The target was a bacterial ferredoxin, or possibly one domain of it, with the sequence: MQTIKKQFQVIINYNYCKKCGICSWICPVNAIIEEEFGKPVVPYQEKCTGCLQCERMCPDFAINIKQIDQ

The starting design was a 91-residue minibinder with the sequence: GPSKALAARNISRLKIILDYFVKLLIDIFGEDSDKVRDAREFRRLHFKLIDKKVKSKNALDDLHLISDDITAEMRKYRKDMKEYFEKKKNN

Backbone model:
């Protein structure tokens, strides 16, 4: 069992999000899930590895990844 | 304000996304497909729009409209992209 992991928070601004679905599909660990009609939800924040693929692909700048150190 | 610096950063991001979108469709449909041809034309036109709008006084508002166009175009391939990424994850 690993004793220490880096943790990340997925932050979604739903006022900017156009519900394209891409961030959920591109997430390799399924931390971001498509709930309905492209809407992203993040039921398991702890799965995020900080790869930034979702943030980099969002044309609406609606999703950001923040590292949590404490 | 910092609106000119923010617009420059968003310009770079939108162009990178357009390049990736074309690369993604090449992976899905093959370089010679009609869909890739259409995506290259979409990118070419939106590079021109981005360059033209960056000179405008309301650059941030105009870039938001281009962002909407990009999102709408990407949604046309929603099913194909979803399948592509899901296969890539599984195996």

The site comprised two main stretches of the target. One ran from Glu55 to Asn64 and presented the nonpolar Met57, Pro59 and Phe61 around the acidic Asp60. The other ran from Tyr16 to Asn30 and included Lys18, Ile22, Trp25 and Ile26, with Glu34 nearby. Helix 1 of the binder lay against the first stretch, while helix 3 spanned both.

All structures and binding effects described here were computed, and experiments might show something different. Each mutant was compared with its parent, the best design at that point.

## R75V

Arg75, in binder helix 3, only grazed target Lys18, Lys19, Cys20 and Phe37. The mutant with R75V was predicted to bind as avidly as the parent, which was retained. Valine settled against target Cys20, but this small nonpolar contact at the margin of the site apparently added little.

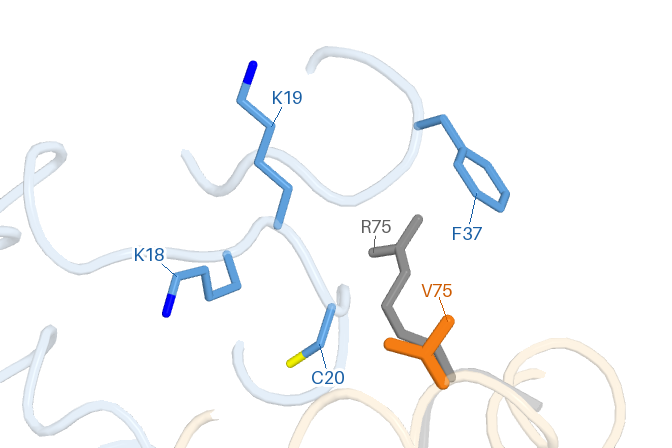
R75V beside target Lys18, Lys19, Cys20 and Phe37, with the old side chain in gray, the new one in orange and target residues in blue. In every panel, a dashed line is a polar contact in that particular model; the text goes by what most predictions agree on, which may be fewer bonds.

## Y20N

Tyr20, in binder helix 1, rested against target Met57. Following Y20N, the binder was expected to bind far more tightly, and this mutant became the parent. Asn20 formed a hydrogen bond to the backbone of target Arg56. Along the same helix, Arg13 gained a hydrogen bond to the backbone of target Ile63, while Leu14 and Ile17 reached target Pro59 and Cys58, respectively. Exchanging the bulky ring for a short amide probably let the whole helix sit closer.

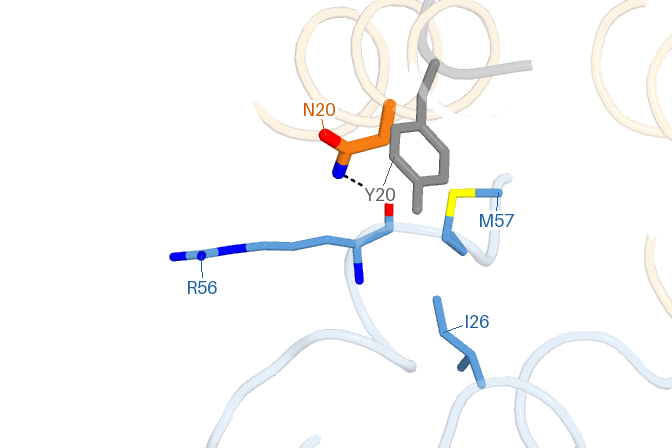
Y20N with target Ile26, Arg56 and Met57.

## I11S + L24T

Both substitutions lay in binder helix 1, where Ile11 had no persistent target contact and Leu24 only brushed target Met57. The predictions for I11S + L24T suggested better binding, and both were carried forward. Neither new residue altered the contacts at its own position, but helix 3 shifted its contacts, with Ser67 meeting target Phe61 and losing its hydrogen bond to the Pro59 backbone. These changes did not clearly explain the gain, and neither substitution could be credited alone.

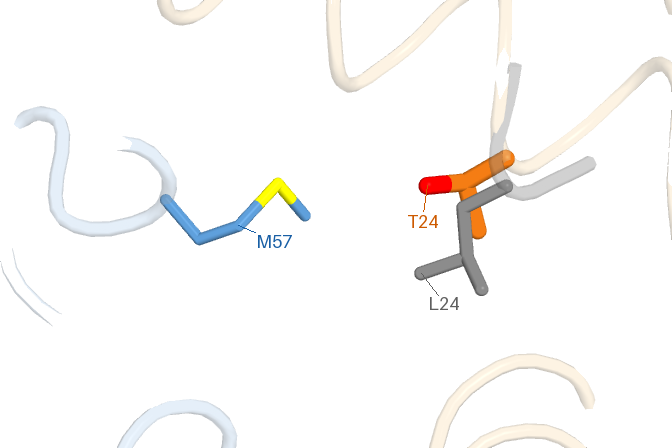
L24T with target Met57.

## F85Y

Phe85, near the end of binder helix 3, lay against target Trp25, Ile26 and Met57. With F85Y, the binder was predicted to bind far less avidly, so phenylalanine stayed. Tyrosine kept the contacts with Trp25 and Ile26 but lost Met57. Its added hydroxyl was probably costly to accommodate on a nonpolar patch where it found no hydrogen-bonding partner.

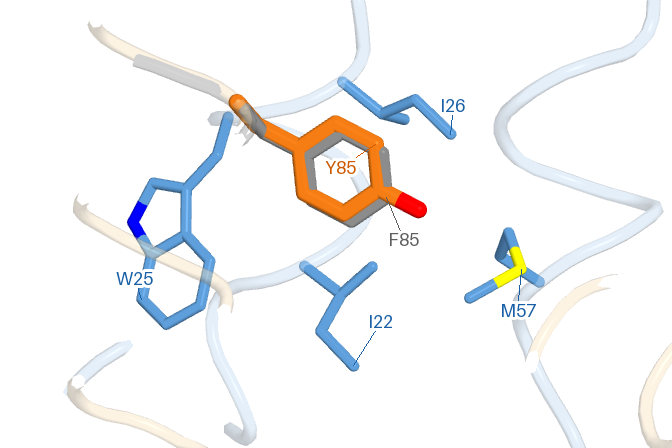
F85Y among target Ile22, Trp25, Ile26 and Met57.

## I17S

Ile17, in binder helix 1, contacted target Arg56, Met57, Cys58 and Pro59. After I17S, modelled binding was tighter, and the mutant became the parent. Serine touched only Pro59, yet binder Ser67 gained hydrogen bonds to target Lys18, Asp60 and the Pro59 backbone, and binder Asp68 no longer sat near the like charge of Asp60. Binder Arg13 gave up a hydrogen bond to the backbone of target Glu55. Despite its broader contacts, isoleucine may have acted as a wedge that kept helix 3 from seating well.

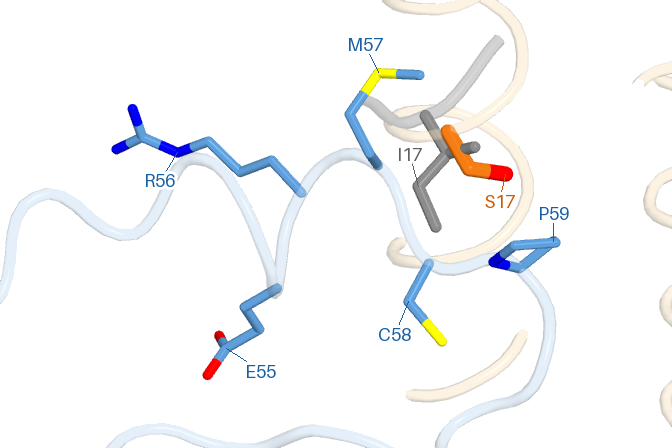
I17S against the target segment from Glu55 to Pro59.

## A7V + E86K

Ala7 in binder helix 1 made no lasting contact with the target, and Glu86 in helix 3 only skimmed target Trp25. Modelling A7V + E86K suggested unchanged binding, and neither substitution was kept. Val7 and Lys86 both lacked stable target contacts, which probably explains why even a charge reversal was tolerated.

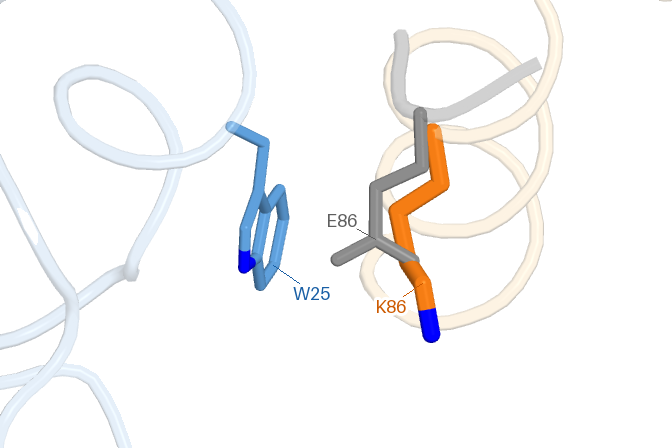
E86K with target Trp25.

## F21M + R78E

Phe21 in binder helix 1 lightly touched target Met57, while Arg78 in helix 3 lay on target Trp25 and formed a salt bridge with Glu34. The F21M + R78E mutant was predicted to bind about as avidly as the parent and was not adopted. Met21 remained marginal, and Glu78 kept the Trp25 contact without the salt bridge. Binder Arg75 gained contact with target Cys20, while binder Asn20 lost its hydrogen bond. The salt bridge appeared dispensable, although compensation between the changes could not be excluded.

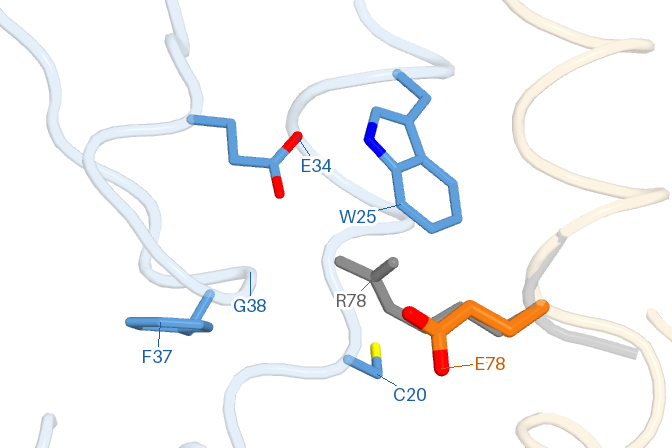
R78E with target Cys20, Trp25, Glu34, Phe37 and Gly38.

## L14F

Leu14, in binder helix 1, nestled against target Pro59 and Phe61. Following L14F, the binder was expected to bind far less tightly, and leucine was retained. Phenylalanine reached the same partners, but binder Asn20 lost its hydrogen bond to target Arg56, and binder Ser67 and Lys89 lost their packing with target Phe61 and Cys27. Such widespread losses suggested that the larger, rigid ring had displaced the binder.

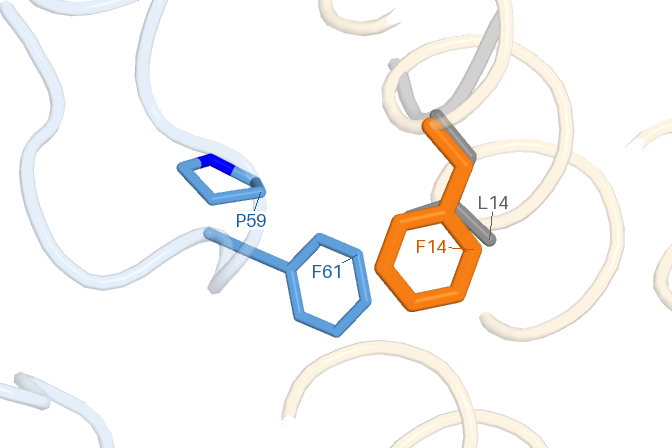
L14F beside target Pro59 and Phe61.

## L14M + S17I

In helix 1 of the parent, Leu14 contacted target Pro59 and Phe61, and Ser17 contacted Pro59. The calculations for L14M + S17I pointed to poorer binding, and the parent stood. Met14 held only Phe61, while Ile17 again spanned target Arg56 to Pro59. Binder Ser67 lost its hydrogen bond to target Lys18, and binder Asp68 returned to the vicinity of target Asp60. This resembled a reversal of I17S, though methionine may also have contributed.

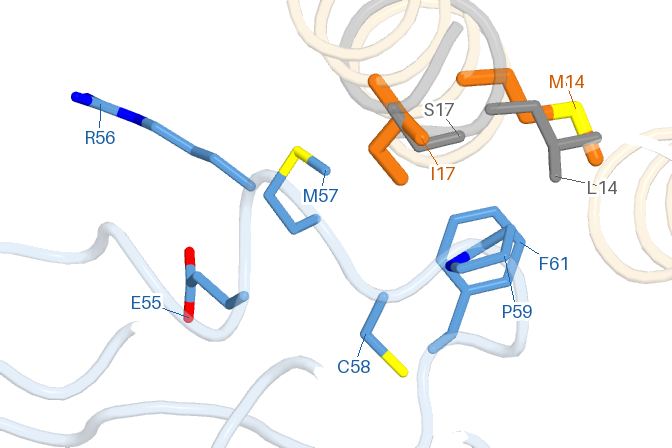
L14M + S17I with target Glu55 to Pro59 and Phe61.

## R78F + K82V

Arg78 and Lys82, in binder helix 3, both leaned on target Trp25, and Arg78 also paired with target Glu34. The binder with R78F + K82V was predicted to bind less avidly and was set aside. Both new residues touched Trp25, and Phe78 traded the salt bridge for contact with target Gly21 and Ile22. Binder Ser17 gained hydrogen bonds to the target backbone, but binder Ser67 lost those to target Lys18 and Pro59. The added nonpolar contact may have come at the expense of the fit around Ser67.

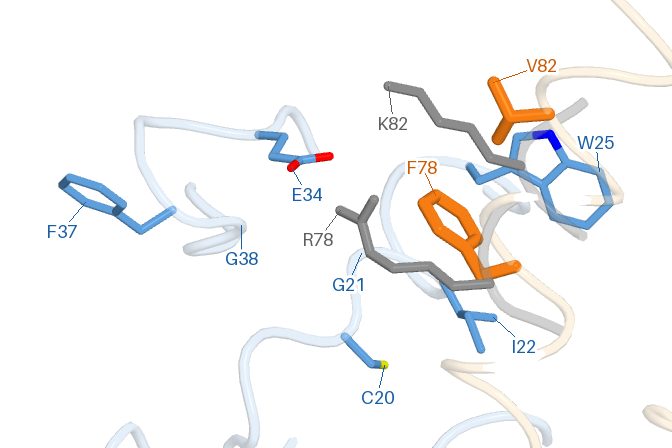
R78F + K82V with target residues including Gly21, Ile22, Trp25 and Glu34.

## N20E

Asn20, in binder helix 1, hydrogen-bonded to the backbone of target Arg56 and touched Met57. After N20E, computed binding was far weaker, so asparagine stayed. The mutant could not be placed reliably on the target, leaving its contacts unknown. Glutamate is longer and charged and, unlike asparagine, cannot donate a hydrogen bond to a backbone carbonyl, which plausibly made it a poor fit here.

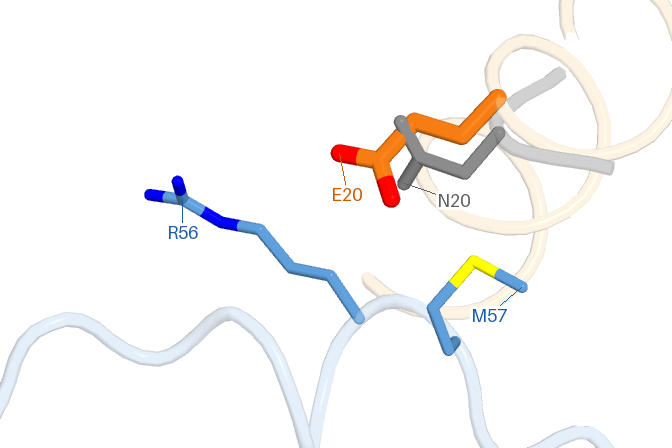
N20E, superimposed on the parent's pose, with target Arg56 and Met57.

## S17M + H64Y

Ser17 in binder helix 1 touched target Pro59, and His64 in helix 3 lay against target Tyr16 and Phe61. Modelling S17M + H64Y suggested much poorer binding, and both substitutions were discarded. Met17 reached target Met57 as well as Pro59, whereas Tyr64 kept only Phe61. Binder Leu14 lost Pro59, and binder Ser67 lost its hydrogen bonds to target Lys18 and Asp60. Crowding at position 17 was again a likely factor, but it could not be separated from the effect of Tyr64.

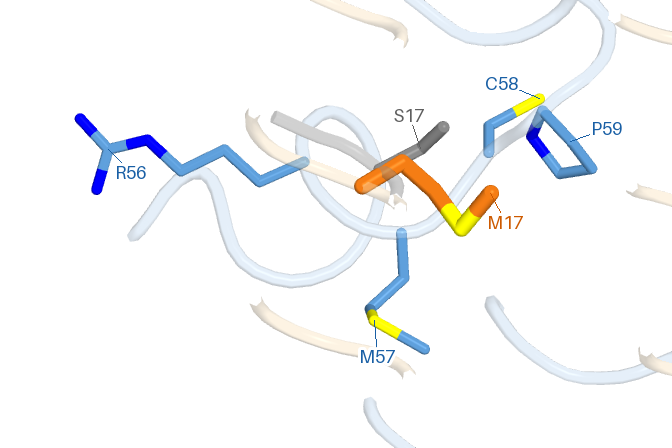
S17M with target Arg56, Met57, Cys58 and Pro59.

## S17L

Binder Ser17, whose partner was target Pro59, was next replaced on its own. The S17L mutant was predicted to bind less avidly than the parent, and serine was kept. Leucine covered target Met57, Cys58 and Pro59, and some contacts formed elsewhere. However, binder Leu14 lost Pro59, and binder Asn20 and Ser67 lost their hydrogen bonds to target Arg56 and Lys18, respectively. This single substitution strengthened the inference that bulk at position 17 disturbed the surrounding interactions.

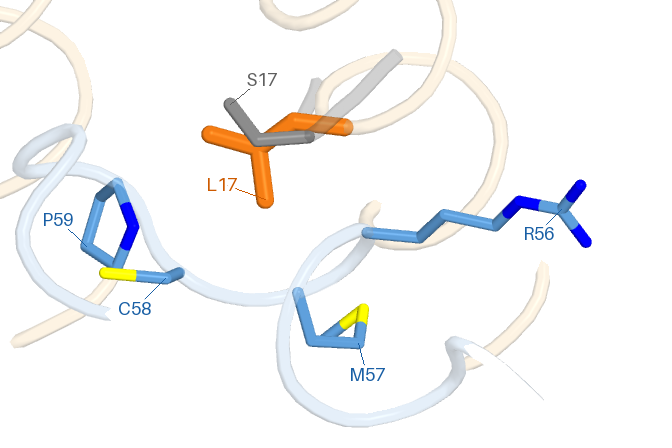
S17L against the target segment from Arg56 to Pro59.

## K82L

Lys82, in binder helix 3, rested on target Trp25. Following K82L, the binder was expected to bind as tightly as the parent, which remained in place. Leucine made the same contact, suggesting that the hydrocarbon portion of lysine served the tryptophan and that its charge mattered little.

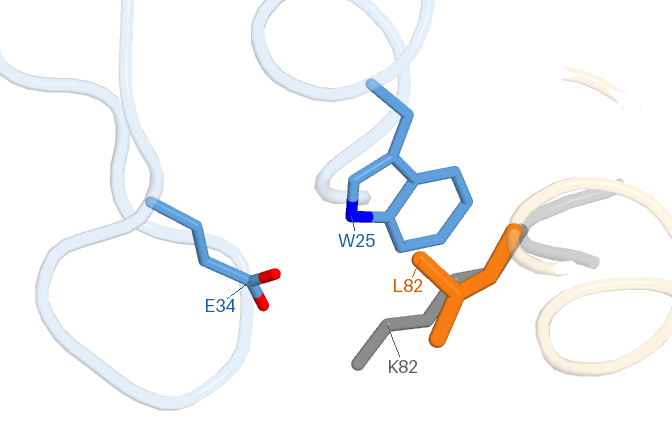
K82L with target Trp25 and Glu34.

## R13E + L63S

Arg13, in binder helix 1, lay against target Glu55 and Phe61 and hydrogen-bonded to target Asn64 and the Ile63 backbone. The binder's own Leu63, in helix 3, made only glancing contact with Phe61. The predictions for R13E + L63S indicated far poorer binding, and the mutant was dropped. No dependable bound arrangement emerged. Losing arginine's hydrogen-bond donors and placing an acid near Glu55 seemed the likelier cause, although neither substitution was tested alone.

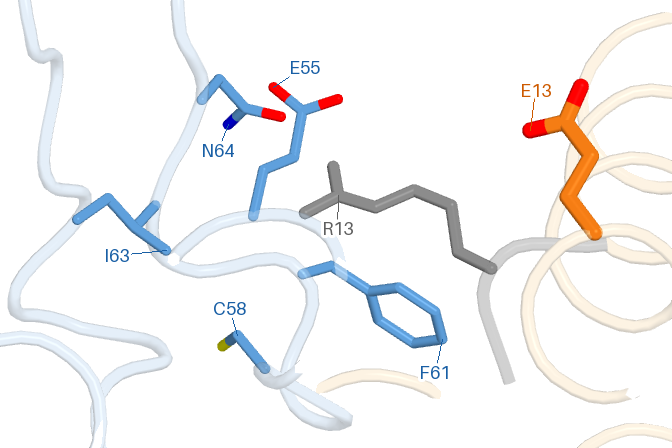
R13E, overlaid on the parent's pose, with target Glu55, Cys58, Phe61, Ile63 and Asn64.

## K89T

Lys89, at the end of binder helix 3, hydrogen-bonded to target Asn30 and the backbones of Ser24, Trp25 and Cys27, and also lay against the last two. With K89T, the binder was predicted to bind about as avidly as the parent, so lysine stayed. Threonine kept the bond to Trp25 and touched target Ile26 and Pro28, while binder Phe85 gained target Ile22 and Met57. The new packing may have offset the lost hydrogen bonds, or those bonds may have been worth little near the end of the chain.

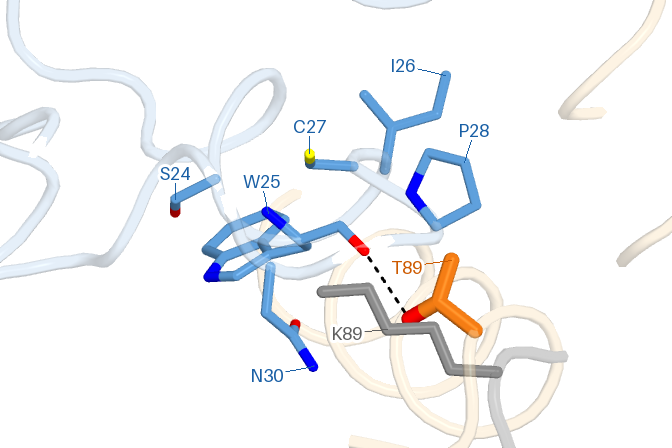
K89T with target Ser24 to Pro28 and Asn30.

## T71K

Thr71, in binder helix 3, contacted target Lys18 and hydrogen-bonded to Asp60. After T71K, the binder was expected to bind far less tightly, and threonine was retained. The modelled complex was too uncertain for contacts to be assigned. Although lysine might in principle pair with Asp60, it was probably too long for this space and would have brought positive charge beside target Lys18.

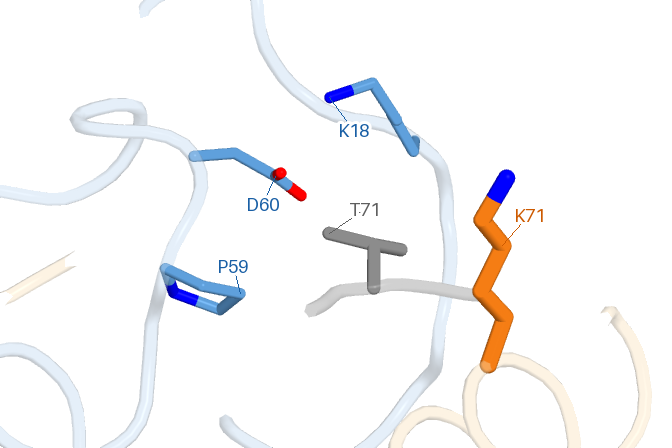
T71K, placed on the parent's pose, with target Lys18, Pro59 and Asp60.

## T24A + R75L

Thr24 in binder helix 1 and Arg75 in helix 3 made only slight contact with target Met57 and Lys18, respectively. Modelling T24A + R75L suggested unchanged binding, and the parent was kept. Ala24 had no stable partner, while Leu75 met target Cys20, as valine had. Gains elsewhere, such as binder Phe85 reaching target Met57, may have balanced the loss of hydrogen bonds from binder Ser67.

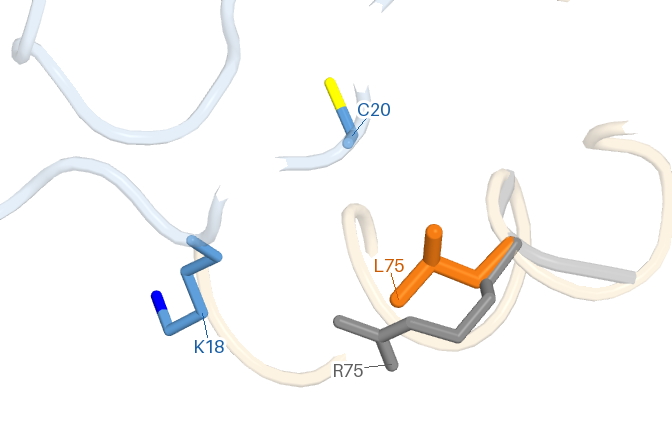
R75L with target Lys18 and Cys20.

## The final design and the preferences of the site

The best design of the series carried I11S + I17S + Y20N + L24T and was predicted to bind far better than the starting design, through a confidently modelled interface.

Its sequence was: GPSKALAARNSSRLKISLDNFVKTLIDIFGEDSDKVRDAREFRRLHFKLIDKKVKSKNALDDLHLISDDITAEMRKYRKDMKEYFEKKKNN

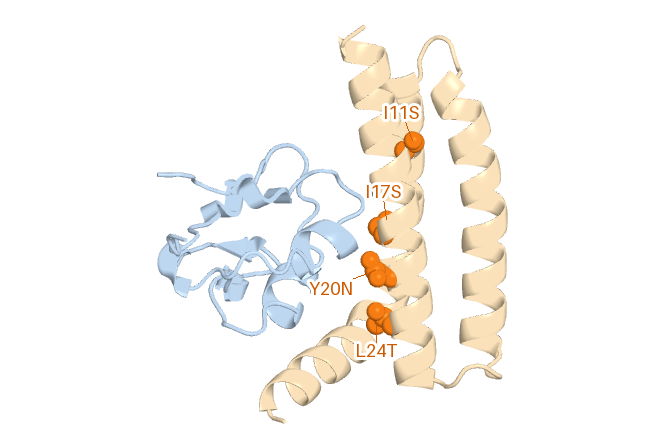
The final complex, with the target in pale blue, the binder in pale orange and the side chains that differ from the start as orange spheres.

The predictions favored a close fit around the target segment from Glu55 to Asn64. On binder helix 1, this meant a small residue at position 17, where serine outperformed isoleucine and leucine, and a short, neutral hydrogen-bonding residue at 20, where asparagine far surpassed tyrosine and glutamate. Leucine at 14 suited target Pro59 and Phe61. Arginine at 13 also appeared important for reaching target Ile63 and Asn64, although that evidence came from a double mutant.

On helix 3, the predictions favored compact, polar Thr71 beside target Lys18 and Asp60, and Phe85, with no hydroxyl, against target Trp25 and Ile26. Binder Ser67 and Asp68 completed the polar network around Lys18 but were never substituted. Binder positions 7, 21, 24, 75, 82, 86 and 89 each tolerated a change, as did 78 in one pairing, although making 78 and 82 nonpolar together was unfavorable. The changes to avoid, according to the predictions, were added bulk at 14 or 17, an acid at 20 and probably at 13, lysine at 71, and tyrosine at 20 or 85.